The starting design is an antibody Fv against large ribosomal subunit protein uL16 of Deinococcus radiodurans. Residues are numbered sequentially along each chain, not by an antibody scheme.

Starting design: VH: EVQLVESGGGLVQPGGSLRLSCAASGFNFSYSSMNWVRQAPGKGLEWVSWISPEGELIYYADSVKGRFTISRDNAKNSLSLQMNSLRDEDTAVYYCARDLPKGEPDPRPVWGQGTTVTVSS VL: DIQMTQSPSSVSASVGDRVTITCRASQGIIILLAWYQQKPGKAPKFLIYAASELESGVPSRFSGSGSGTDFTLTISSLQPEDFATYYCLQFKDPPKTFGGGTKVEIK

Target: LLPKRTKFRKQFRGRMTGDAKGGDYVAFGDYGLIAMEPAWIKSNQIEACRIVMSRHFRRGGKIYIRIFPDKPVTKKPAETRMGKGKGAVEYWVSVVKPGRVMFEVAGVTEEQAKEAFRLAGHKLPIQTKMVKREVYDEAQ

In silico complex, binder last:
């Protein structure tokens, strides 16, 4: 249990505060990046977003990752899995719905957040939108 | 040049089946999530089903869940709706519609002109 | 399921009038709402994305506002081509749901 959480925190250099209650509000930062479509978001896409935002901030500010890739995806056909071996996990995804806050940032200006989220959006397979904490929380 | 053309509508008796098709052209079909939306005569719009670009996620309206199956063939640029156990209340014009695709220069939503399904004794 | 209550169901107006159409969601949908226009015998036409973002080619007399549960489509100065039925659509939670529609008619 503890070792798994330690590994997870190391793999995701951002803050992993997880919210199992839907994640439809900006909980930690001043700005959030929300999904505008349902999707499977791969773990490497999450990491690509973290990297590009971290580089843009030059180690300033804080990045919060609000999605966790907890769903395994395999490529082996069903008849192959009926044999002796189990299907191998090819990648992990987080399932998101519209309105899910995927990332948050704090300690940065609105313009810095906007650019960081623009860069992160290019790494994701869906339309995204930046929201401001005060406005988004009131929209709930 | 972006076009969606529905086909397969017709007259069917209650309990019967129909398969609707939607042919897509002028855009990268495999990049777009797709919808079926229907409109009963003289009534408002009702969303029916949605499918993700690669087909890994699918949603249905409660009124059709278990009876209708959405599918897509990205190699043929084709969206389908298999409709089973049809009821009188399924009578409508059925539209296919493209959601806002990521990666298109002009990501406008696009609707077909519709195909009519009539369920009648 | 999220229910959308659209009002009024119809409105009679003259060219040049300001028309306001509202939609209320049964639970918060943030800004995940779209507006559509439909003329008789035609497929719906997309007007507004994410509550307020005007689609390309839509005249600036159309505007959308609101967040959470209450949303408004406004036509600032009604033109002859605007006589149509208008629908809101929430796309936050499946199943997606339309409002009941508002028919804008000539007075």
């Amino acid at each position: 249990l503890l070792p798994k959480r330690t590994k997870f925190r190391k793999q995701f250099r951002g803050r992993m505060t997880g919210d199992a209650k839907g994640g439809d509000y900006v909980a930690f930062g001043d700005y959030g990046l929300i999904a505008m479509e349902p999707a499977w978001i791969k773990s490497n896409q999450i990491e690509a977003c973290r990297i590009v935002m971290s580089r843009h901030f030059r180690r300033g500010g804080k990045i919060y990752i609000r999605i966790f890739p907890d769903k395994p995806v395999t490529k082996k056909p069903a008849e192959t899995r009926m044999g002796k071996g189990k299907g191998a996990v090819e990648y992990w995804v987080s399932v998101v719905k519209p309105g899910r806050v995927m990332f948050e940032v704090a300690g940065v200006t609105e313009e810095q957040a906007k650019e960081a989220f623009r860069l992160a959006g290019h790494k994701l397979p869906i339309q995204t939108k930046m929201v401001k904490r005060e406005v988004y929380d009131e929209a709930q | 040049e972006v076009q969606l053309v529905e086909s397969g509508g017709g007259l069917v008796q209650p309990g019967g089946s129909l398969r609707l098709s939607c042919a897509a052209s002028g855009f990268n079909f495999s990049y777009s999530s797709m919808n079926w939306v229907r409109q009963a005569p003289g009534k408002g719009l009702e969303w029916v089903s949605w499918i993700s670009p690669e087909g890994e996620l699918i949603y249905y309206a409660d009124s059709v869940k278990g009876r209708f199956t959405i599918s897509r063939d990205n190699a043929k640029n084709s969206l389908s709706l298999q409709m089973n156990s049809l009821r009188d209340e399924d009578t409508a014009v059925y539209y296919c519609a493209r959601d806002l695709p990521k990666g298109e220069p002009d990501p406008r939503p696009v609707w077909g002109q519709g195909t009519t399904v009539t369920v009648s004794s | 399921d999220i229910q959308m209550t659209q009002s009024p169901s119809s409105v009679s107006a003259s060219v040049g009038d300001r028309v306001t159409i509202t939609c209320r969601a049964s639970q918060g949908i943030i800004i995940l709402l779209a507006w559509y226009q439909q003329k008789p015998g035609k497929a719906p036409k997309f007007l507004i994305y994410a509550a307020s973002e005007l689609e390309s080619g839509v005249p600036s007399r159309f505007s959308g506002s609101g967040s959470g549960t209450d949303f408004t489509l406004t036509i600032s100065s009604l033109q002859p081509e605007d006589f149509a039925t208008y629908y809101c659509l929430q796309f936050k939670d499946p199943p997606k749901t339309f409002g009941g529609g508002t028919k804008v008619e000539i007075k």

CDR-H2 lies against target Pro38 to Trp40, while CDR-H3 reaches the stretch from Gly121 to Ile126. The light chain surrounds target Met36 and forms salt bridges to Asp24 and Lys129. All structures and binding changes here come from computation, not experiment. Each mutant is compared with the parent, the best design so far.

## Mutant 1

Heavy-chain p.Glu56Tyr replaces a residue resting on target Trp40. Light-chain p.Asp93Gln alters a noncontacting position, and p.Pro94Trp one grazing target Lys97. Is predicted binding tighter, looser or the same?

Result: About the same, so the parent stays. Tyr56 has no steady partner, and Trp94 only brushes target Pro38. Heavy-chain Leu57 loses its packing, perhaps offset by new light-chain contacts with target Gln127, Lys129 and Val131.

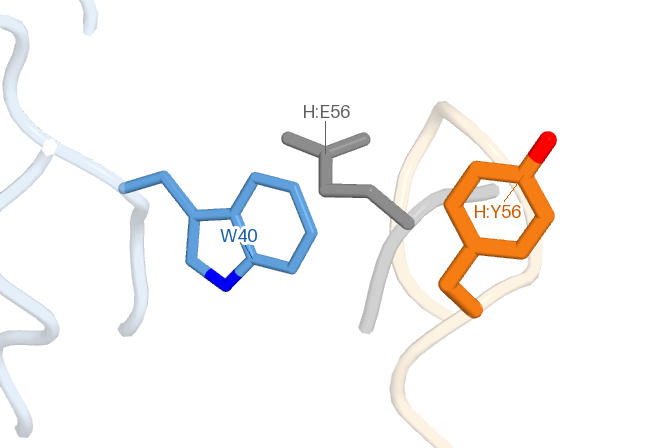
Heavy-chain p.Glu56Tyr near Trp40, with the old side chain gray, the new one orange and the target blue. The close-ups each come from a single predicted structure, whose polar contacts are dashed; some don't hold up in repeat predictions, and the text doesn't count them.

## Mutant 2

Heavy-chain p.Pro53Gln and p.Asp99Asn join light-chain p.Ser52Asp, all at CDR positions without steady contacts. Is the predicted effect on affinity positive, negative or null?

Result: Positive, and this becomes the parent. Gln53 hydrogen-bonds to target Glu37, which Asn99 also grazes, while Asp52 brushes target Lys129. The new bond and better-matched charges may all help, but no edit is tested alone.

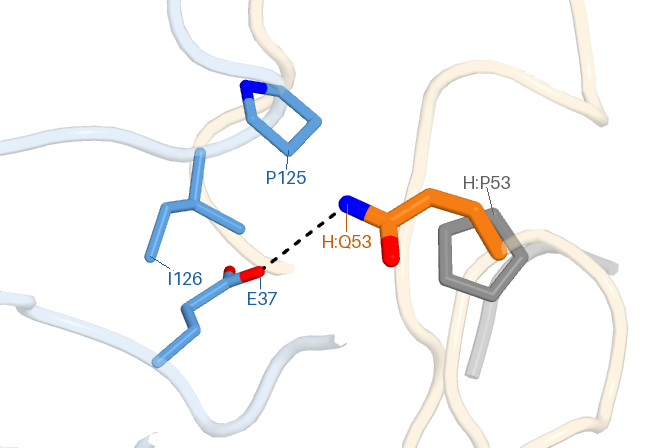
Heavy-chain p.Pro53Gln with target Glu37, Pro125 and Ile126.

## Mutant 3

Light-chain p.Glu53Asp shortens the salt-bridge partner of target Lys129, and p.Phe91Met replaces a ring against target Met36. Heavy-chain p.Asn28Thr alters a noncontacting position. Will the modelled target be bound less tightly?

Result: No, about equally tightly, and the parent stays. Asp53 keeps the bridge, suggesting that either acid serves. Met91 gives up the Met36 contact and the bridge to target Asp24 disappears, without evident net cost.

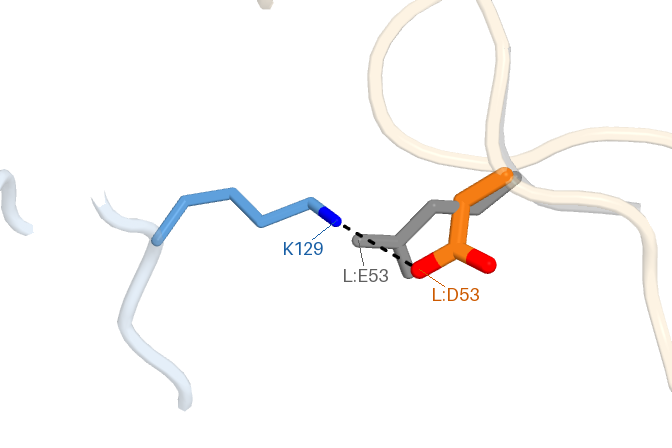
Light-chain p.Glu53Asp with target Lys129.

## Mutant 4

Heavy-chain p.Leu100Gln changes a residue grazing target Glu37 and Gln127, and p.Lys102Glu one that bonds to the Gly121 backbone and lies against Pro125 and Ile126. Light-chain p.Ile31Tyr enlarges a residue touching target Ile34, Lys129 and Val131. Are these worth keeping?

Result: No, predicted binding declines sharply. Tyr31 and Gln100 retain their predecessors' partners, but Glu102 only skims the target, and heavy-chain Pro101 loses its backbone bond to target Gln127. Glutamate cannot donate lysine's hydrogen bond, which may loosen CDR-H3.

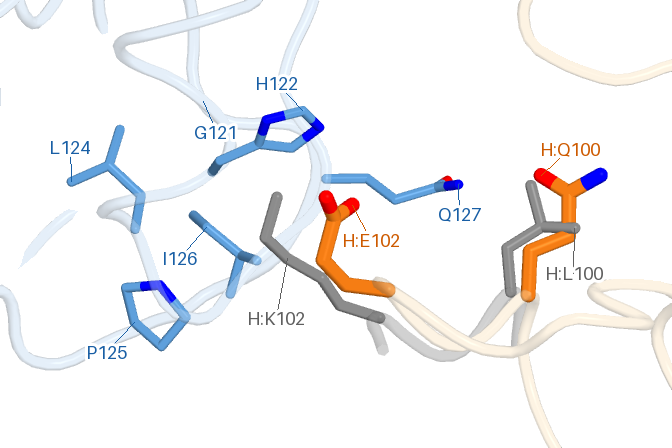
Heavy-chain p.Lys102Glu and p.Leu100Gln with target Gly121, His122 and Leu124 to Gln127.

## Mutant 5

Heavy-chain p.Gln53Asn shortens the hydrogen-bond partner of target Glu37, p.Leu57Asn replaces the residue covering target Pro38 to Trp40, and p.Leu100Ala trims one grazing target Glu37 and Gln127. Is predicted binding better, or not?

Result: Not. It is far worse, and the parent stays. Asn53 loses the bond and Asn57 merely brushes Trp40, although Ala100 takes over the backbone bond to Gln127 from heavy-chain Pro101. Shorter reach and lost hydrophobic packing are plausible causes.

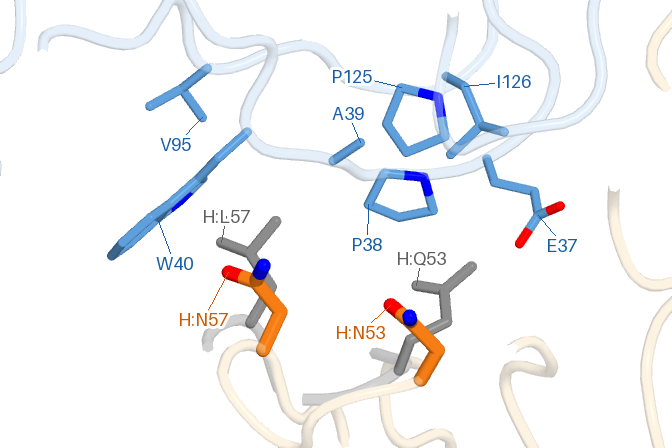
Heavy-chain p.Leu57Asn and p.Gln53Asn with target residues including Glu37 to Trp40.

## Mutant 6

Light-chain p.Pro95Thr replaces a CDR-L3 proline with no steady target contact. How does it alter predicted recognition?

Result: Recognition improves, and the edit is carried forward. Thr95 has no steady contact either, but neighbouring Pro94 now settles against target Pro38 and Lys97. Removing proline's backbone constraint probably lets the loop fit better.

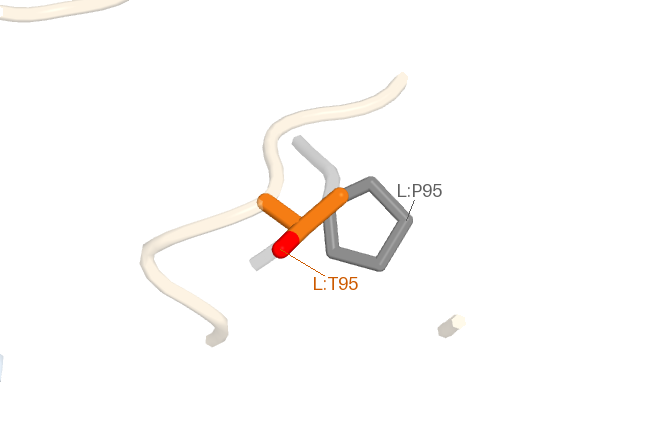
Light-chain p.Pro95Thr, with no target residue near enough to draw.

## Mutant 7

Heavy-chain p.Pro101Ser changes a residue whose backbone bonds to target Gln127. Light-chain p.Glu53Gln neutralises the partner of target Lys129, and p.Pro94Arg replaces a ring against target Pro38, Lys97 and Pro98. What is the predicted verdict: tighter, looser or the same?

Result: Looser, so the edits are dropped. Ser101 loses the backbone bond, Gln53 trades a salt bridge for a hydrogen bond, and Arg94 puts positive charge beside Lys97. Any of these could contribute.

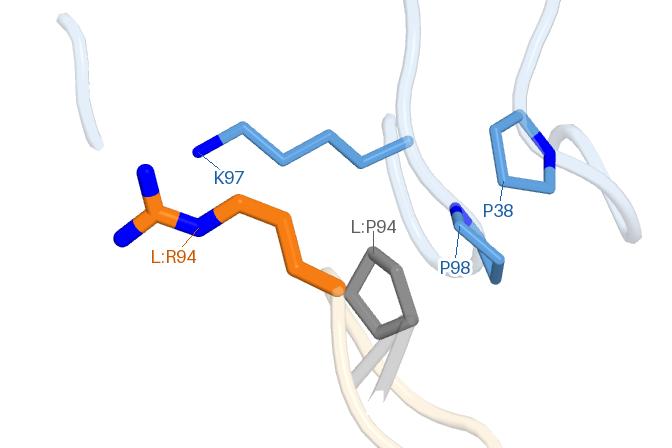
Light-chain p.Pro94Arg with target Pro38, Lys97 and Pro98.

## Mutant 8

Heavy-chain p.Glu54Phe alters a noncontacting residue, and p.Leu100Lys one grazing target Gln127. Light-chain p.Ile31Tyr replaces a residue against target Lys129 and Val131. Is the computed effect on affinity positive, negative or null?

Result: Negative, and the parent stays. Phe54 finds no partner, Lys100 rests on Gln127, and Tyr31 keeps both contacts. Heavy-chain Lys102 swaps a hydrogen bond to target Leu124 for packing. These contacts do not clearly explain the decline.

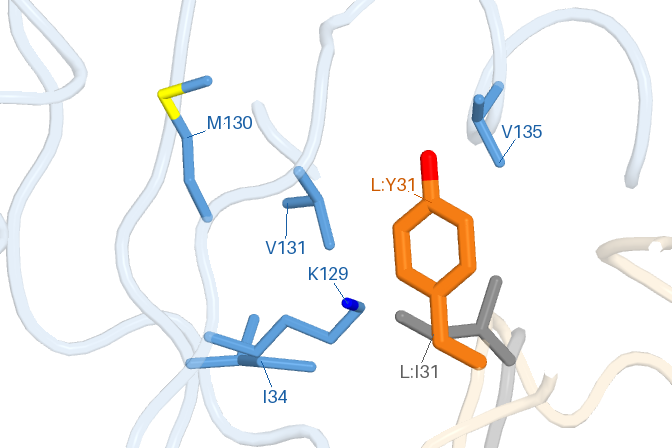
Light-chain p.Ile31Tyr with target residues including Ile34, Lys129 and Val131.

## Mutant 9

Heavy-chain p.Glu56Asp shortens the residue on target Trp40, while heavy-chain p.Asn28Thr and light-chain p.Thr95Ser change noncontacting positions. Is the target expected to be bound less tightly?

Result: No, about equally tightly, so the parent stays. Asp56 only grazes Trp40, but new light-chain hydrogen bonds to target Lys21 and Glu138 may compensate. Serine seems an adequate substitute for threonine.

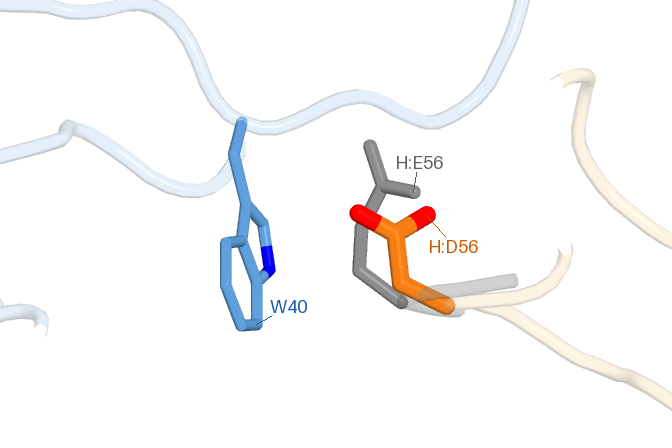
Heavy-chain p.Glu56Asp with target Trp40.

## Mutant 10

Heavy-chain p.Glu56Tyr replaces the residue on target Trp40, and p.Lys102Trp one that touches target Ile126 and bonds to the Gly121 and Leu124 backbones. Light-chain p.Asp52Gln removes an acid grazing target Lys129. Would this set be worth adopting?

Result: No, predicted binding declines. Tyr56 and Gln52 have no steady contacts. Trp102 lies against target Pro125 and Ile126 and bonds to the Pro125 backbone, perhaps a poor exchange for lysine's bonds and charge.

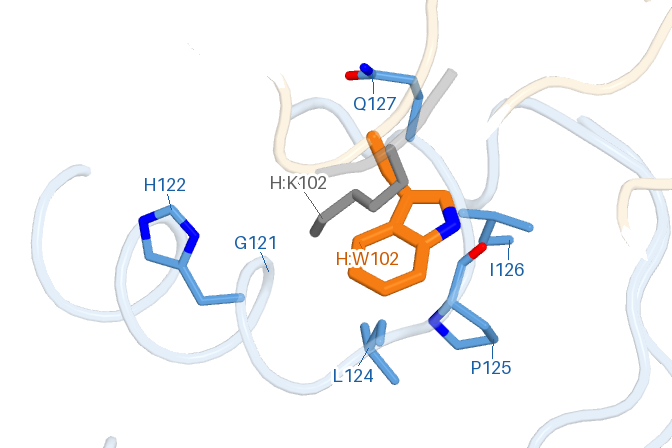
Heavy-chain p.Lys102Trp with target Gly121, His122 and Leu124 to Gln127.

## Mutant 11

Heavy-chain p.Asn99Lys puts positive charge at a position grazing target Glu37. Is modelled binding better, or not?

Result: Not better; it is essentially unchanged, and the parent stays. Lys99 still only brushes Glu37, forming no salt bridge. A nearby opposite charge is apparently not enough.

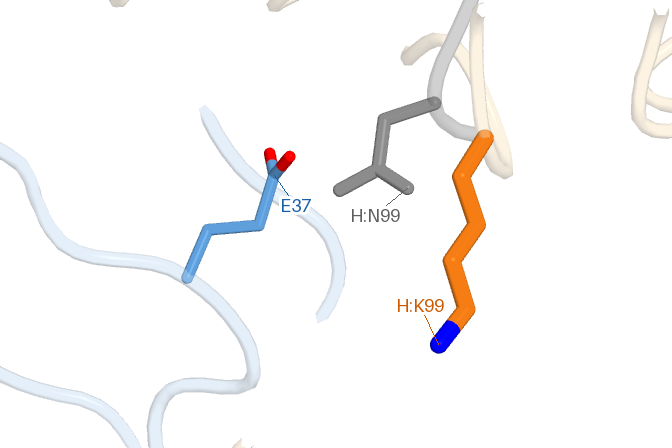
Heavy-chain p.Asn99Lys with target Glu37.

## Mutant 12

Heavy-chain p.Leu100Lys changes the residue grazing target Gln127, and p.Pro109Glu a noncontacting one. Light-chain p.Glu53Asp shortens the acid paired with target Lys129. How does predicted recognition change?

Result: It improves slightly, making this the parent. Lys100 and neighbouring Lys102 lie against Gln127, Asp53 keeps the bridge, and Glu109 has no partner. Heavy-chain Gln53 bonds to the target Pro125 backbone. A snugger CDR-H3 may explain the small gain.

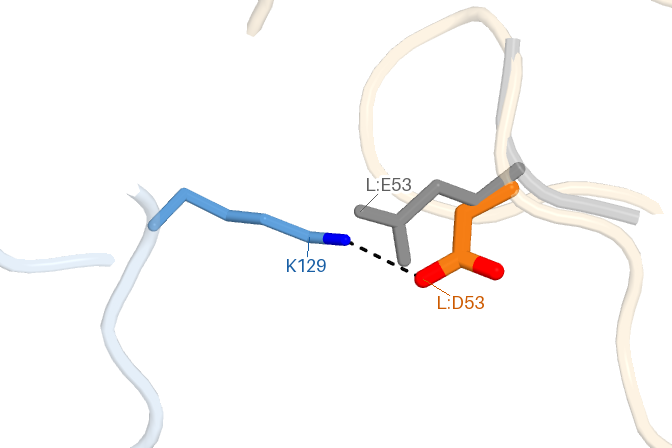
Light-chain p.Glu53Asp with target Lys129.

## Mutant 13

Heavy-chain p.Glu56Leu makes the residue on target Trp40 hydrophobic. Is computed binding tighter, looser or the same?

Result: About the same, so the edit is dropped. Leu56 also rests on Trp40, suggesting that glutamate's carbon stem already supplies comparable packing.

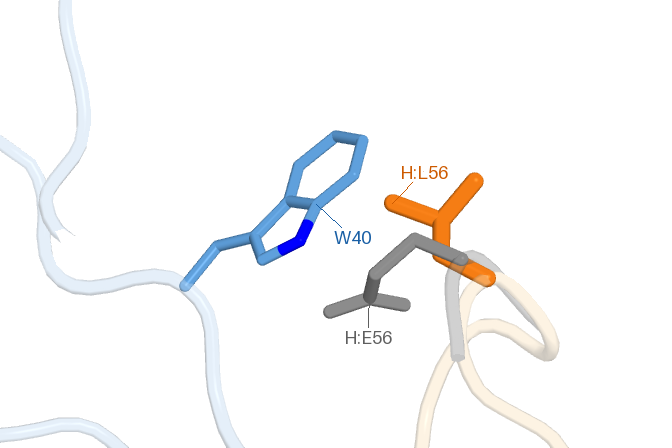
Heavy-chain p.Glu56Leu with target Trp40.

## Mutant 14

Light-chain p.Ile31Tyr enlarges a residue touching target Lys129, and p.Asp53Glu lengthens that lysine's salt-bridge partner. Heavy-chain p.Ser32Ala alters a noncontacting position. Is the expected effect on affinity positive, negative or null?

Result: Roughly null, and the parent stays. Glu53 keeps the bridge, and Tyr31 adds contacts with target Ile34 and Val131. Heavy-chain Lys102 loses some contacts, possibly cancelling any benefit.

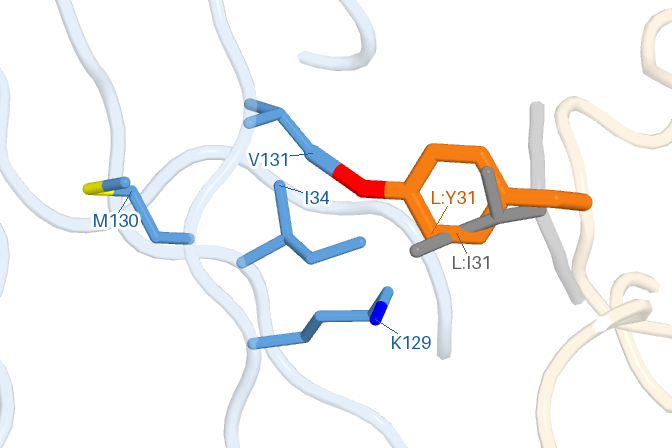
Light-chain p.Ile31Tyr with target Ile34 and Lys129 to Val131.

## Mutant 15

Heavy-chain p.Leu57Val shortens the residue covering target Pro38 to Trp40. Light-chain p.Gly28Ile alters a noncontacting position, and p.Leu32Phe one against target Met36 and Pro98. Will the modelled target be held less tightly?

Result: Yes, less tightly, so the parent stays. Val57 reaches only Trp40, Ile28 finds no partner, and Phe32 adds target Gly99. Reduced CDR-H2 packing or extra bulk in CDR-L1 could be responsible.

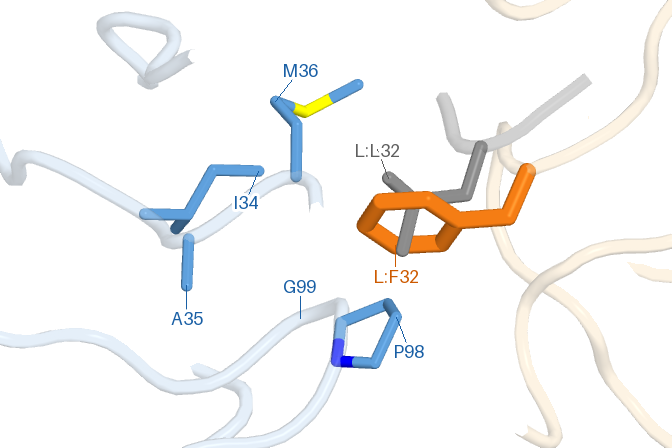
Light-chain p.Leu32Phe with target Ile34 to Met36, Pro98 and Gly99.

## What the target wants

Mutant 12 is the best design overall, predicted to bind far better than the start. It carries heavy-chain p.Pro53Gln, p.Asp99Asn, p.Leu100Lys and p.Pro109Glu, with light-chain p.Ser52Asp, p.Glu53Asp and p.Pro95Thr.

Final design: VH: EVQLVESGGGLVQPGGSLRLSCAASGFNFSYSSMNWVRQAPGKGLEWVSWISQEGELIYYADSVKGRFTISRDNAKNSLSLQMNSLRDEDTAVYYCARNKPKGEPDPREVWGQGTTVTVSS VL: DIQMTQSPSSVSASVGDRVTITCRASQGIIILLAWYQQKPGKAPKFLIYAADDLESGVPSRFSGSGSGTDFTLTISSLQPEDFATYYCLQFKDPTKTFGGGTKVEIK

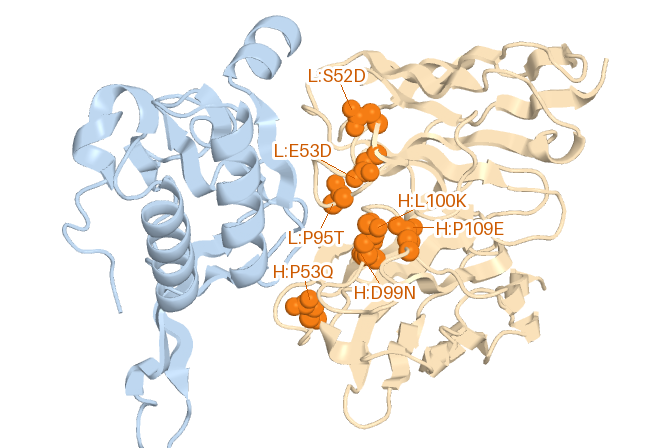
The final complex, with the target pale blue, the binder pale orange and side chains that differ from the start as orange spheres.

On the heavy chain, the predictions favor Trp50, Leu57 and Tyr59 as nonpolar cover around target Pro38, and a long hydrogen-bonding side chain, glutamine, at position 53. They also favor Lys102, which can donate bonds to the target backbone at Gly121 and Leu124.

On the light chain, they favor hydrophobic residues around target Met36 and an acid at position 53 facing target Lys129. Threonine or serine suits position 95, beside the Pro94 that meets target Pro38 and Lys97. Only p.Pro95Thr shows a predicted gain in isolation.

The predictions discourage replacing heavy-chain Lys102 with an acid or a bulky ring, shrinking heavy-chain Gln53 or Leu57, and placing positive charge beside target Lys97. Each warning is an inference, since those edits always come with others.